The target was the bacterial tRNA(fMet)-specific endonuclease VapC, with this sequence: MNVVLDVSATMEILLQKEKKDLFGGHIAEASWVIAPDLYVCELSNVVWKYYRSKAASKADCIAWAERGIALIDDFMDSRELWQEALGEGIKYAHSVYDLYYAVLARRNNAVLLTTDKTLEALCRKMKIACRF

The starting binder was a helical miniprotein of 75 residues: MSEEEAERELERAREELRDLAERAARGDDDALAEFRRVFRERLVAFLVGGGPDLAEVLLRLFREFEEALEASRRR

A model of the two together, with the target as the first chain:
């Protein structure tokens, strides 16, 4: 089974949150774990917010980002995804950032892992397998 | 998992990853695919189990492998 990993699901594992075992199991069993290259930008920003709020040290943030990046087997170039992501974003009236993940999952028959309620709802509309 | 079990798992993972990395560096594409799968499987298991020190060791091995593979493919 192919998996598309969202940053929110990665953070469940990195921060030892409620869904770490659910997402960890899917990642461990997957044949292929992928994400749009946007994932790296989002992950680095999310961990930086923990530094900004003084919830994490610089060293923690660097370690978290490195670990989160290492979970992805292959990053997909947004230049290969943008036209479909934009088109579907217009069709569903939804943030295009989420559509990069959804489109990637659809193209690869992948299960999308996320804790984002709006992304999960989008997956239902688009008939994309999702674990929430 | 007990600390002793985790250390044994790390040593088994290290040996398996090293063998796969050596074969991949010689151009075995099946070994390369298996290396990446085993690396990810072990990494996520240690991260979920709350063993960041063990995850760091695996990451170091992965970085060493990538450097060796990149050097090999440039030849």
């Amino acid at each position: 089974m192919n998996v598309v990993l969202d940053v929110s699901a990665t953070m469940e594992i990195l921060l030892q949150k409620e869904k770490k075992d659910l997402f960890g199991g899917h990642i461990a069993e997957a044949s292929w774990v992928i994400a749009p290259d946007l994932y790296v930008c989002e992950l680095s920003n999310v961990v930086w917010k923990y530094y900004r709020s003084k919830a994490a040290s610089k060293a923690d943030c660097i370690a978290w980002a490195e670990r989160g990046i290492a979970l992805i087997d292959d990053f997909m170039d947004s230049r290969e995804l943008w036209q479909e992501a934009l088109g579907e974003g217009i069709k569903y009236a939804h943030s295009v950032y989420d559509l990069y993940y959804a489109v990637l999952a659809r193209r690869n028959n992948a299960v999308l892992l996320t804790t984002d309620k709006t992304l999960e709802a989008l997956c239902r509309k688009m008939k994309i397998a999702c674990r929430f | 998992m007990s600390e002793e079990e985790a250390e044994r798992e790390l040593e088994r993972a290290r040996e398996e990853l090293r063998d796969l990395a050596e074969r991949a560096a010689r151009g075995d594409d099946d070994a390369l695919a298996e290396f990446r799968r085993v690396f990810r499987e072990r990494l996520v298991a240690f991260l979920v189990g709350g063993g960041p020190d063990l995850a760091e060791v695996l990451l170091r091995l992965f970085r060493e492998f990538e450097e060796a593979l990149e050097a090999s493919r440039r030849r």

The site on VapC was a largely hydrophobic patch formed by I13, G24, I27, A28, V33, A70 and L71, bordered by the charged residues K20, D21, E66, R67 and D73. The binder met it mainly with its second helix, through F39, R40, L43, V44, L47 and V48, while its third helix lay beside target E66 and R67. All structures and outcomes described here were computed, and none was measured. Each design was made by swapping residues in the best binder so far, called the reference.

The first design was R40->Y/L47->F/L59->R. Binder R40 had hydrogen-bonded to the backbone of target I27 and A30 and formed a salt bridge with target D73. Binder L47 had rested against target I13 and R67, and binder L59 against the same arginine. Against the reference, this design likely lost on binding by a wide margin. It could not be placed reliably on the target, so its contacts were unknown. Losing the charge at position 40 and adding a positive one beside target R67 were both plausible costs.

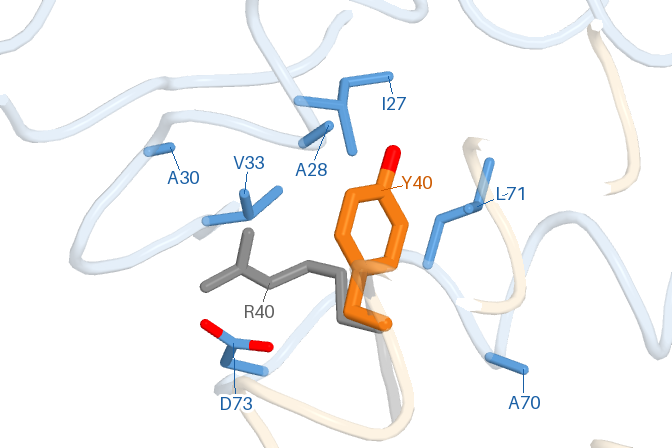
The R40->Y swap laid onto the reference pose, with the old side chain gray, the new one orange, and target residues including I27, A30 and D73 blue. Here and below, any dashes link polar atoms that lie close in one sampled model; the text goes by what most predictions agree on, which may be fewer bonds.

The swap E70->D shortened an acidic side chain on the binder's third helix that had no regular contact with the target. Predicted affinity stayed about level with the reference. The aspartate found no partner either, which probably explained the indifference, and the swap was not kept.

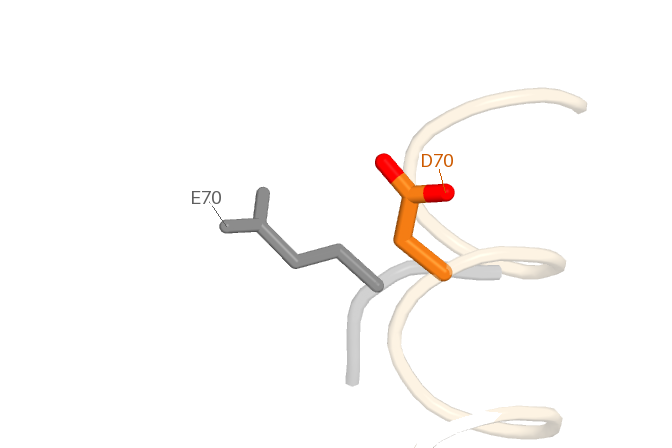
The E70->D swap, with no target residue near enough to be drawn.

In R40->Y/L43->I/G50->I, the tyrosine returned with different companions. Binder L43 had sat against target A70 and L71, while G50, in a binder loop, had only grazed target Q16. Modelled binding strength seemed far lower than for the reference. No dependable bound arrangement emerged. The lost arginine, a reshaped side chain at 43 or a stiffer loop could each have contributed.

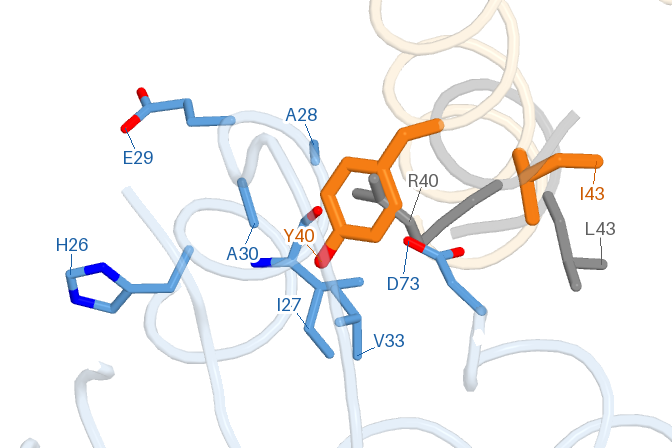
The R40->Y/L43->I swaps overlaid on the reference pose, near target I27, A28, A30, V33 and D73.

Next, L59->Q put a polar amide in place of the binder leucine that leaned on target R67. Introducing it brought a large decline in predicted binding. Yet the glutamine lay against target E66 and R67 and hydrogen-bonded to both, so the contacts alone did not explain the result. One possibility was that these bonds gained little over bonds to water, while the leucine's nonpolar surface was given up.

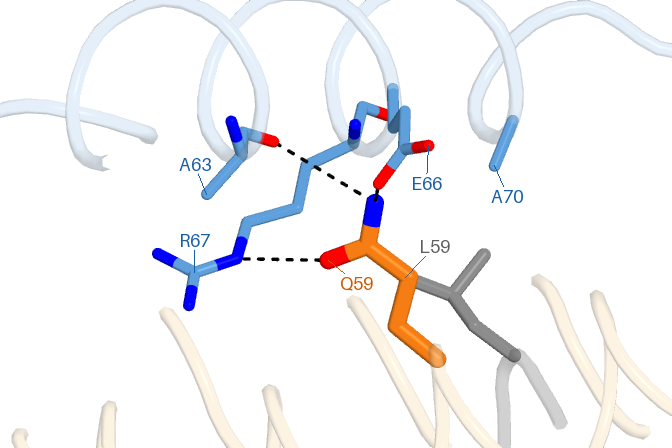
The L59->Q swap beside target A63, E66, R67 and A70.

The design R40->F/L47->Q/V48->Y altered the arginine paired with target D73, the leucine touching target I13 and R67, and the valine that lay against target K20 and D21. In this variant, the association with the target was predicted to be much weaker than in the reference. Its position on VapC was uncertain. The swaps removed a charge, made a hydrophobic contact polar and added bulk, and any of these might have hurt.

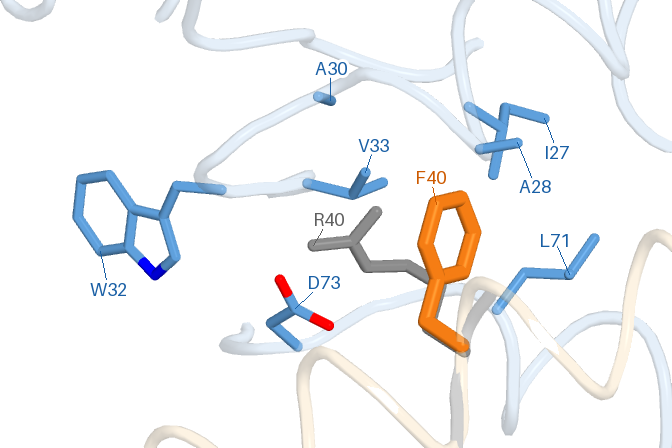
The R40->F swap superimposed on the reference pose, among target I27, A30, W32, V33 and D73.

The single swap V44->Y enlarged a binder valine that nestled among target G24, I27, A28 and L71. As long as it was included, the binder was expected to fall far short of the reference. No trustworthy pose was found. Small residues such as glycine and alanine let a neighbouring helix come close, and a tyrosine ring probably could not fit in the space between.

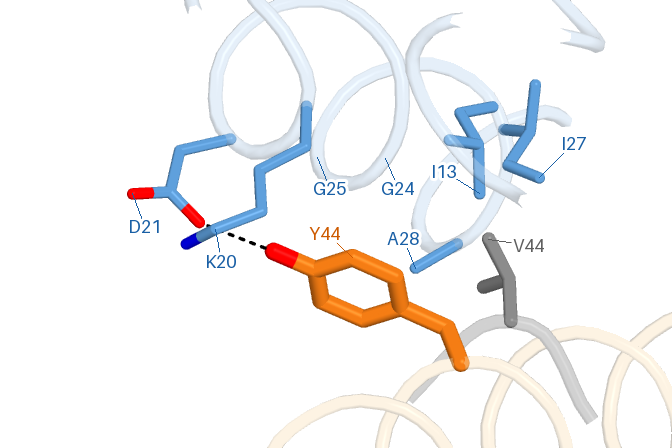
The V44->Y swap with target K20, D21, G24, I27 and A28.

With L59->K, the binder leucine beside target R67 became a lysine. Against the reference, the swap likely lost on binding. The lysine made no lasting contact, binder V48 stopped packing against target K20, and the salt bridge from binder R63 to target E66 disappeared. Binder L47, L58 and F62 gained contacts with target L14, R67 and E66, respectively, but apparently too little to compensate. Repulsion between the lysine and target R67 may have shifted the binder.

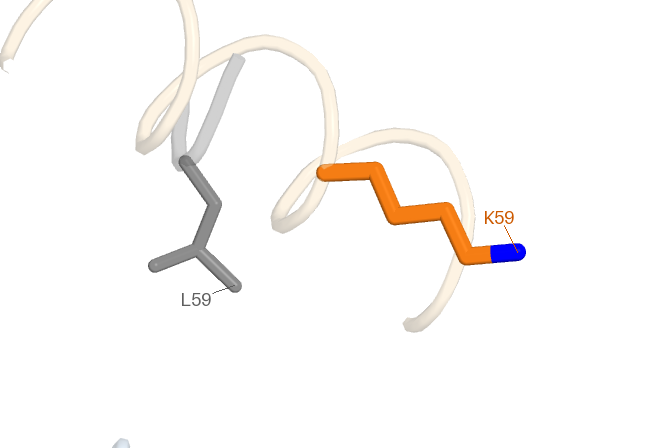
The L59->K swap, with the earlier binder laid onto the new pose and no target residue close enough to show.

The swap P52->V replaced a proline near the start of the binder's third helix that only brushed target R67. Predicted affinity increased, and this design became the reference. The valine settled against target R67. Elsewhere, binder R40 gained a hydrogen bond to the backbone of target S31, and target I13 was now met by binder V48 instead of L47. Valine probably covered the nonpolar stem of the target arginine better, and removing the rigid proline may also have let the helices adjust.

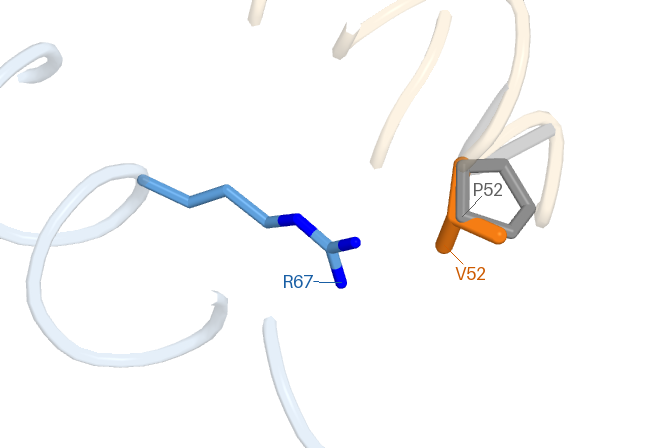
The P52->V swap next to target R67.

With V52 carried forward, F39->T/L47->V/V48->L changed the binder residues touching target A70, target R67, and target I13, K20 and D21, respectively. Computed binding strength seemed far lower than for the reference. T39 lost hold of the target, V47 touched target L14 instead of R67, and L48 kept only its packing with target K20. Binder R40 and V44 also shed contacts, although L43 and L59 reached target R67. The second helix apparently fitted less well, but no one swap could be blamed.

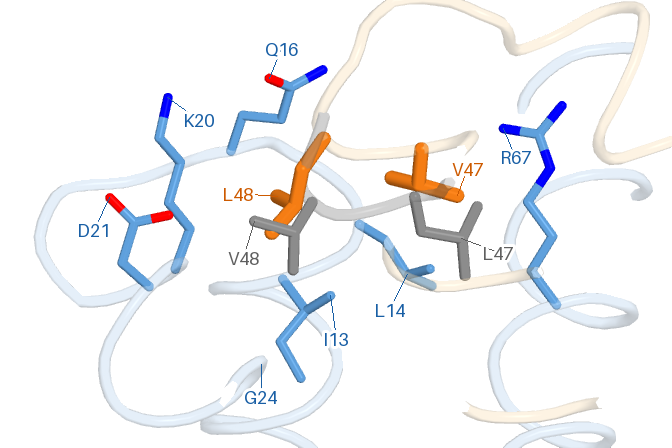
The L47->V/V48->L swaps among target I13, L14, Q16, K20, D21 and R67.

In R36->F/E41->L/L47->V, the same shortening at 47 joined swaps of binder R36 and E41, which had skimmed target D73 and A28, respectively. Introducing them gave a steep decline in predicted binding. F36 found no stable partner, L41 met target A28, and V47 lay against target I13 and L14. Meanwhile binder V44 lost target A28, V48 lost target I13, and R40 lost its bond to target S31. Both designs containing V47 gave up that position's contact with target R67, making it a suspect, though it was never tested alone.

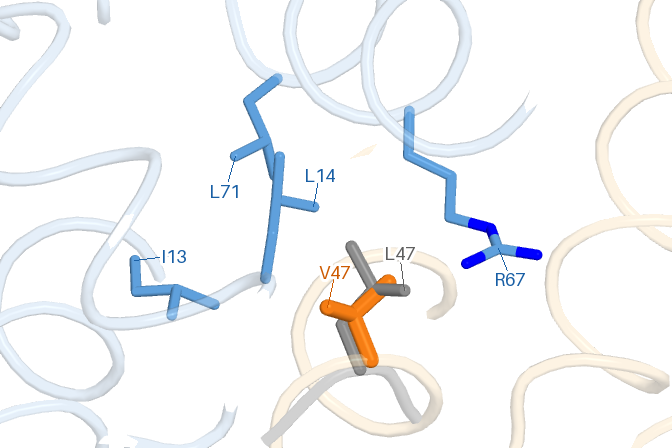
The L47->V swap with target I13, L14, R67 and L71.

The swap L43->I exchanged the binder leucine on target A70 and L71 for its isomer. In this variant, the modelled hold on the target was weaker than in the reference. The isoleucine scarcely reached either residue, although binder R63 gained a contact with target E66. Shape was the likely cause, since isoleucine branches closer to the backbone and presents less bulk at its tip.

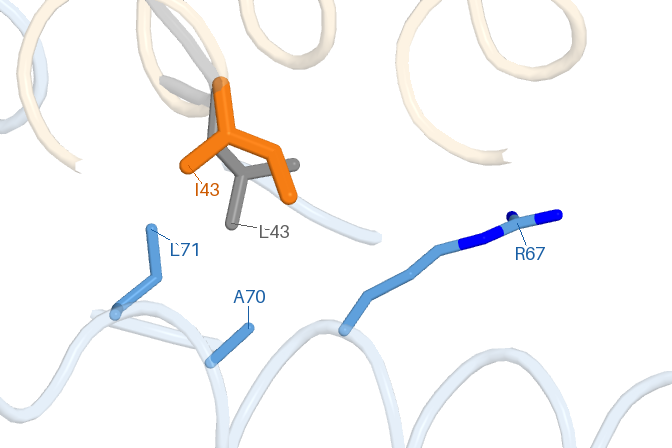
The L43->I swap facing target R67, A70 and L71.

Then V44->Q placed a longer, polar side chain where the binder valine met target G24, I27, A28 and L71. With this swap included, the binder was predicted to underperform the reference badly. The complex was too uncertain for contacts to be read. Glutamine was probably too long for the space, and burying an amide among nonpolar groups would have cost it its bonds to water.

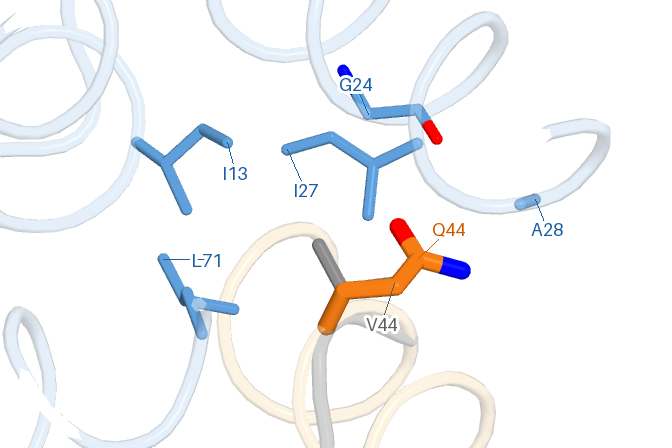
The V44->Q swap surrounded by target I13, G24, I27, A28 and L71.

The design E15->A/V44->T/S72->A gave that same valine a hydroxyl in place of a methyl, and changed two binder residues that had no steady part in the interface. Against the reference, it likely lost on binding. T44 still touched target G24 and I27 but no longer A28 or L71, and binder V48 lost its packing with target K20. Neither alanine engaged the target, so polarity at 44 was the likeliest cause, although the swaps were not separated.

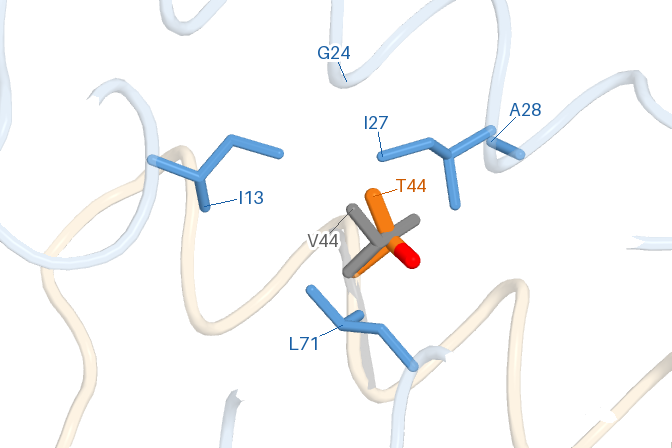
The V44->T swap amid target I13, G24, I27, A28 and L71.

The swap V44->Y was then made in the binder carrying V52, where the valine still contacted target G24, I27, A28 and L71. Predicted affinity decreased sharply relative to the reference. Once more the binder had no reliable placement, suggesting that the change at 52 had made no room for a ring at 44.

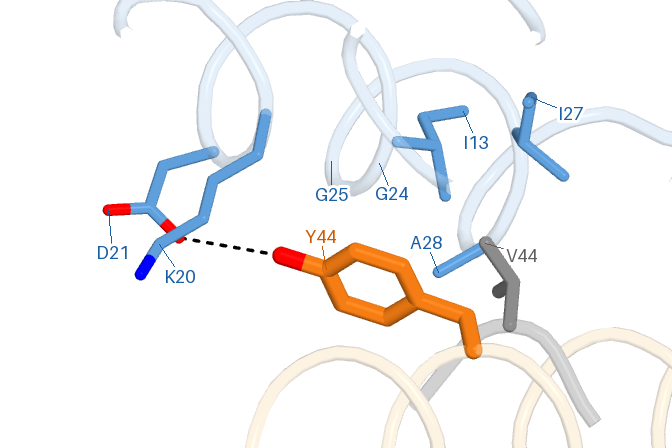
The V44->Y swap near target I13, K20, G24, G25, I27 and A28.

The design R36->M/F39->I/V48->E replaced the arginine that skimmed target D73, the phenylalanine on target A70, and the valine against target I13, K20 and D21. Its computed binding strength seemed much lower than for the reference. No convincing pose was obtained. A glutamate at 48 might have paired with target K20, but it would also have faced the target's acidic D21 and nonpolar I13. Removing the ring at 39 could have added to the cost.

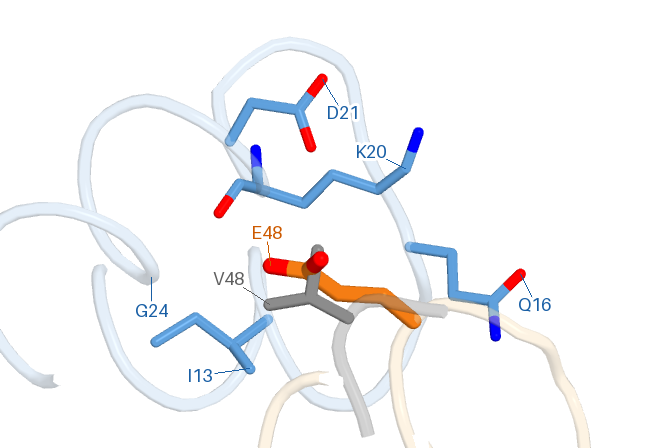
The V48->E swap alongside target I13, Q16, K20, D21 and G24.

On its own, R40->F removed the binder arginine that bonded to the backbone of target I27, A30 and S31, lay against target V33 and paired with target D73. Introducing it produced a large drop in predicted binding. The binder could no longer be positioned with confidence, and here the effect belonged to one swap. Phenylalanine offered bulk but neither a charge nor side-chain hydrogen-bond donors, so the arginine's polar head probably served as an anchor.

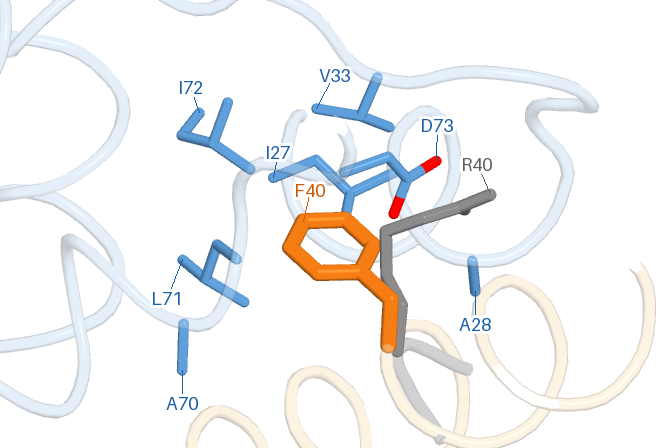
The R40->F swap laid onto the reference pose, beside target I27, V33, L71, I72 and D73.

In E41->S/E56->D/E64->V, three binder glutamates changed. E41 had grazed target A28, while E56 and E64 had no consistent target contact in the reference. In this variant, the association with the target was predicted to be stronger, and it became the reference with all three swaps kept. D56 formed a salt bridge with target R67, and binder L59 came to rest on target A70. S41 still only grazed target A28, and V64 made no steady contact. The shorter acid may have held its charge in a better place, but the credit could not be assigned to that swap alone.

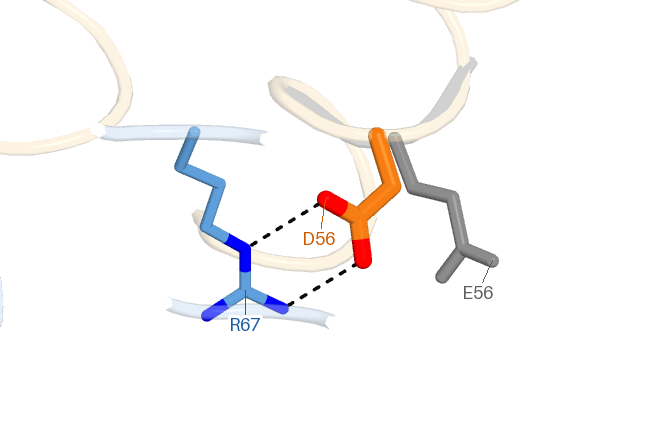
The E56->D swap next to target R67.

The design L43->A/L47->F/V52->A trimmed the binder leucine on target A70 and L71 and altered the leucine and valine that lay against target R67. As long as these swaps were present, the binder was expected to trail the reference by a long way. Its bound position was unresolved. The alanines probably left gaps, and the added ring may have crowded its neighbours without filling them.

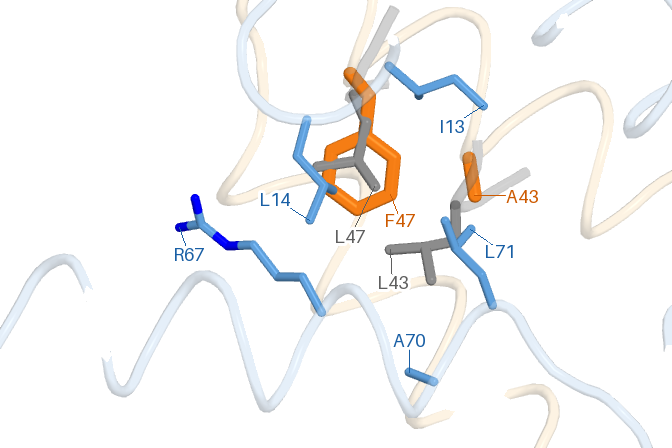
The L43->A/L47->F swaps with target I13, L14, R67, A70 and L71.

The design R40->M/L47->Y/R63->Y replaced the arginine bridging to target D73, the leucine on target R67, and an arginine that by now only brushed target E66. Against the reference, it likely lost heavily on binding. There was no reliable pose to inspect. Methionine could mimic the arginine's stem but not its charged head, which fitted the earlier results at 40, though the tyrosines may also have mattered.

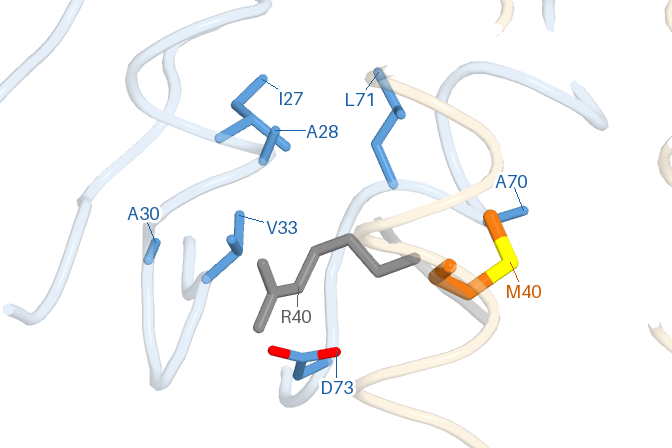
The R40->M swap overlaid on the reference pose, near target I27, A30, V33 and D73.

The best design overall carried E41->S/P52->V/E56->D/E64->V. It was predicted to bind far better than the starting binder, and its interface was modelled with confidence.

Its sequence was: MSEEEAERELERAREELRDLAERAARGDDDALAEFRRVFRSRLVAFLVGGGVDLADVLLRLFRVFEEALEASRRR

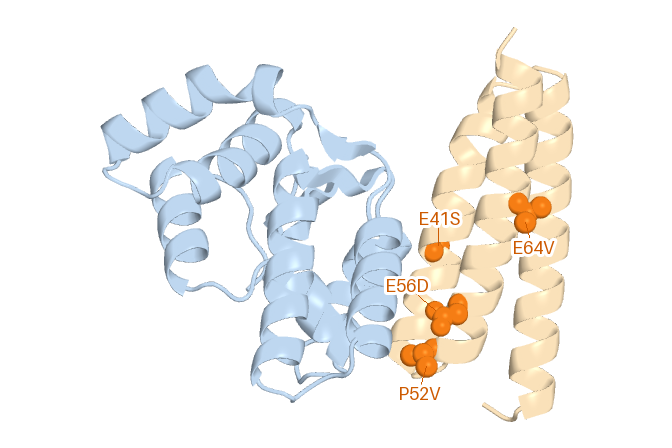
The whole final complex, with the target pale blue, the binder pale orange, and the side chains that differ from the start as orange spheres.

Taken together, the predictions favored a binder whose second helix carried the interface, with an arginine at position 40 to meet target D73 and the backbone of target I27, A30 and S31. Around it they favored closely fitted hydrophobic side chains: a small valine at 44 against target I27, A28 and L71, and a leucine at 43 on target A70 and L71. Binder F39, L47 and V48 also seemed worth keeping, although they were changed only in combinations. On the third helix, the preferred residues were valine at 52 against target R67, leucine at 59 and, less certainly, aspartate at 56 to pair with that same target arginine. The predictions argued against uncharged replacements at 40, bulky or polar side chains at 44, isoleucine at 43, and glutamine or lysine at 59.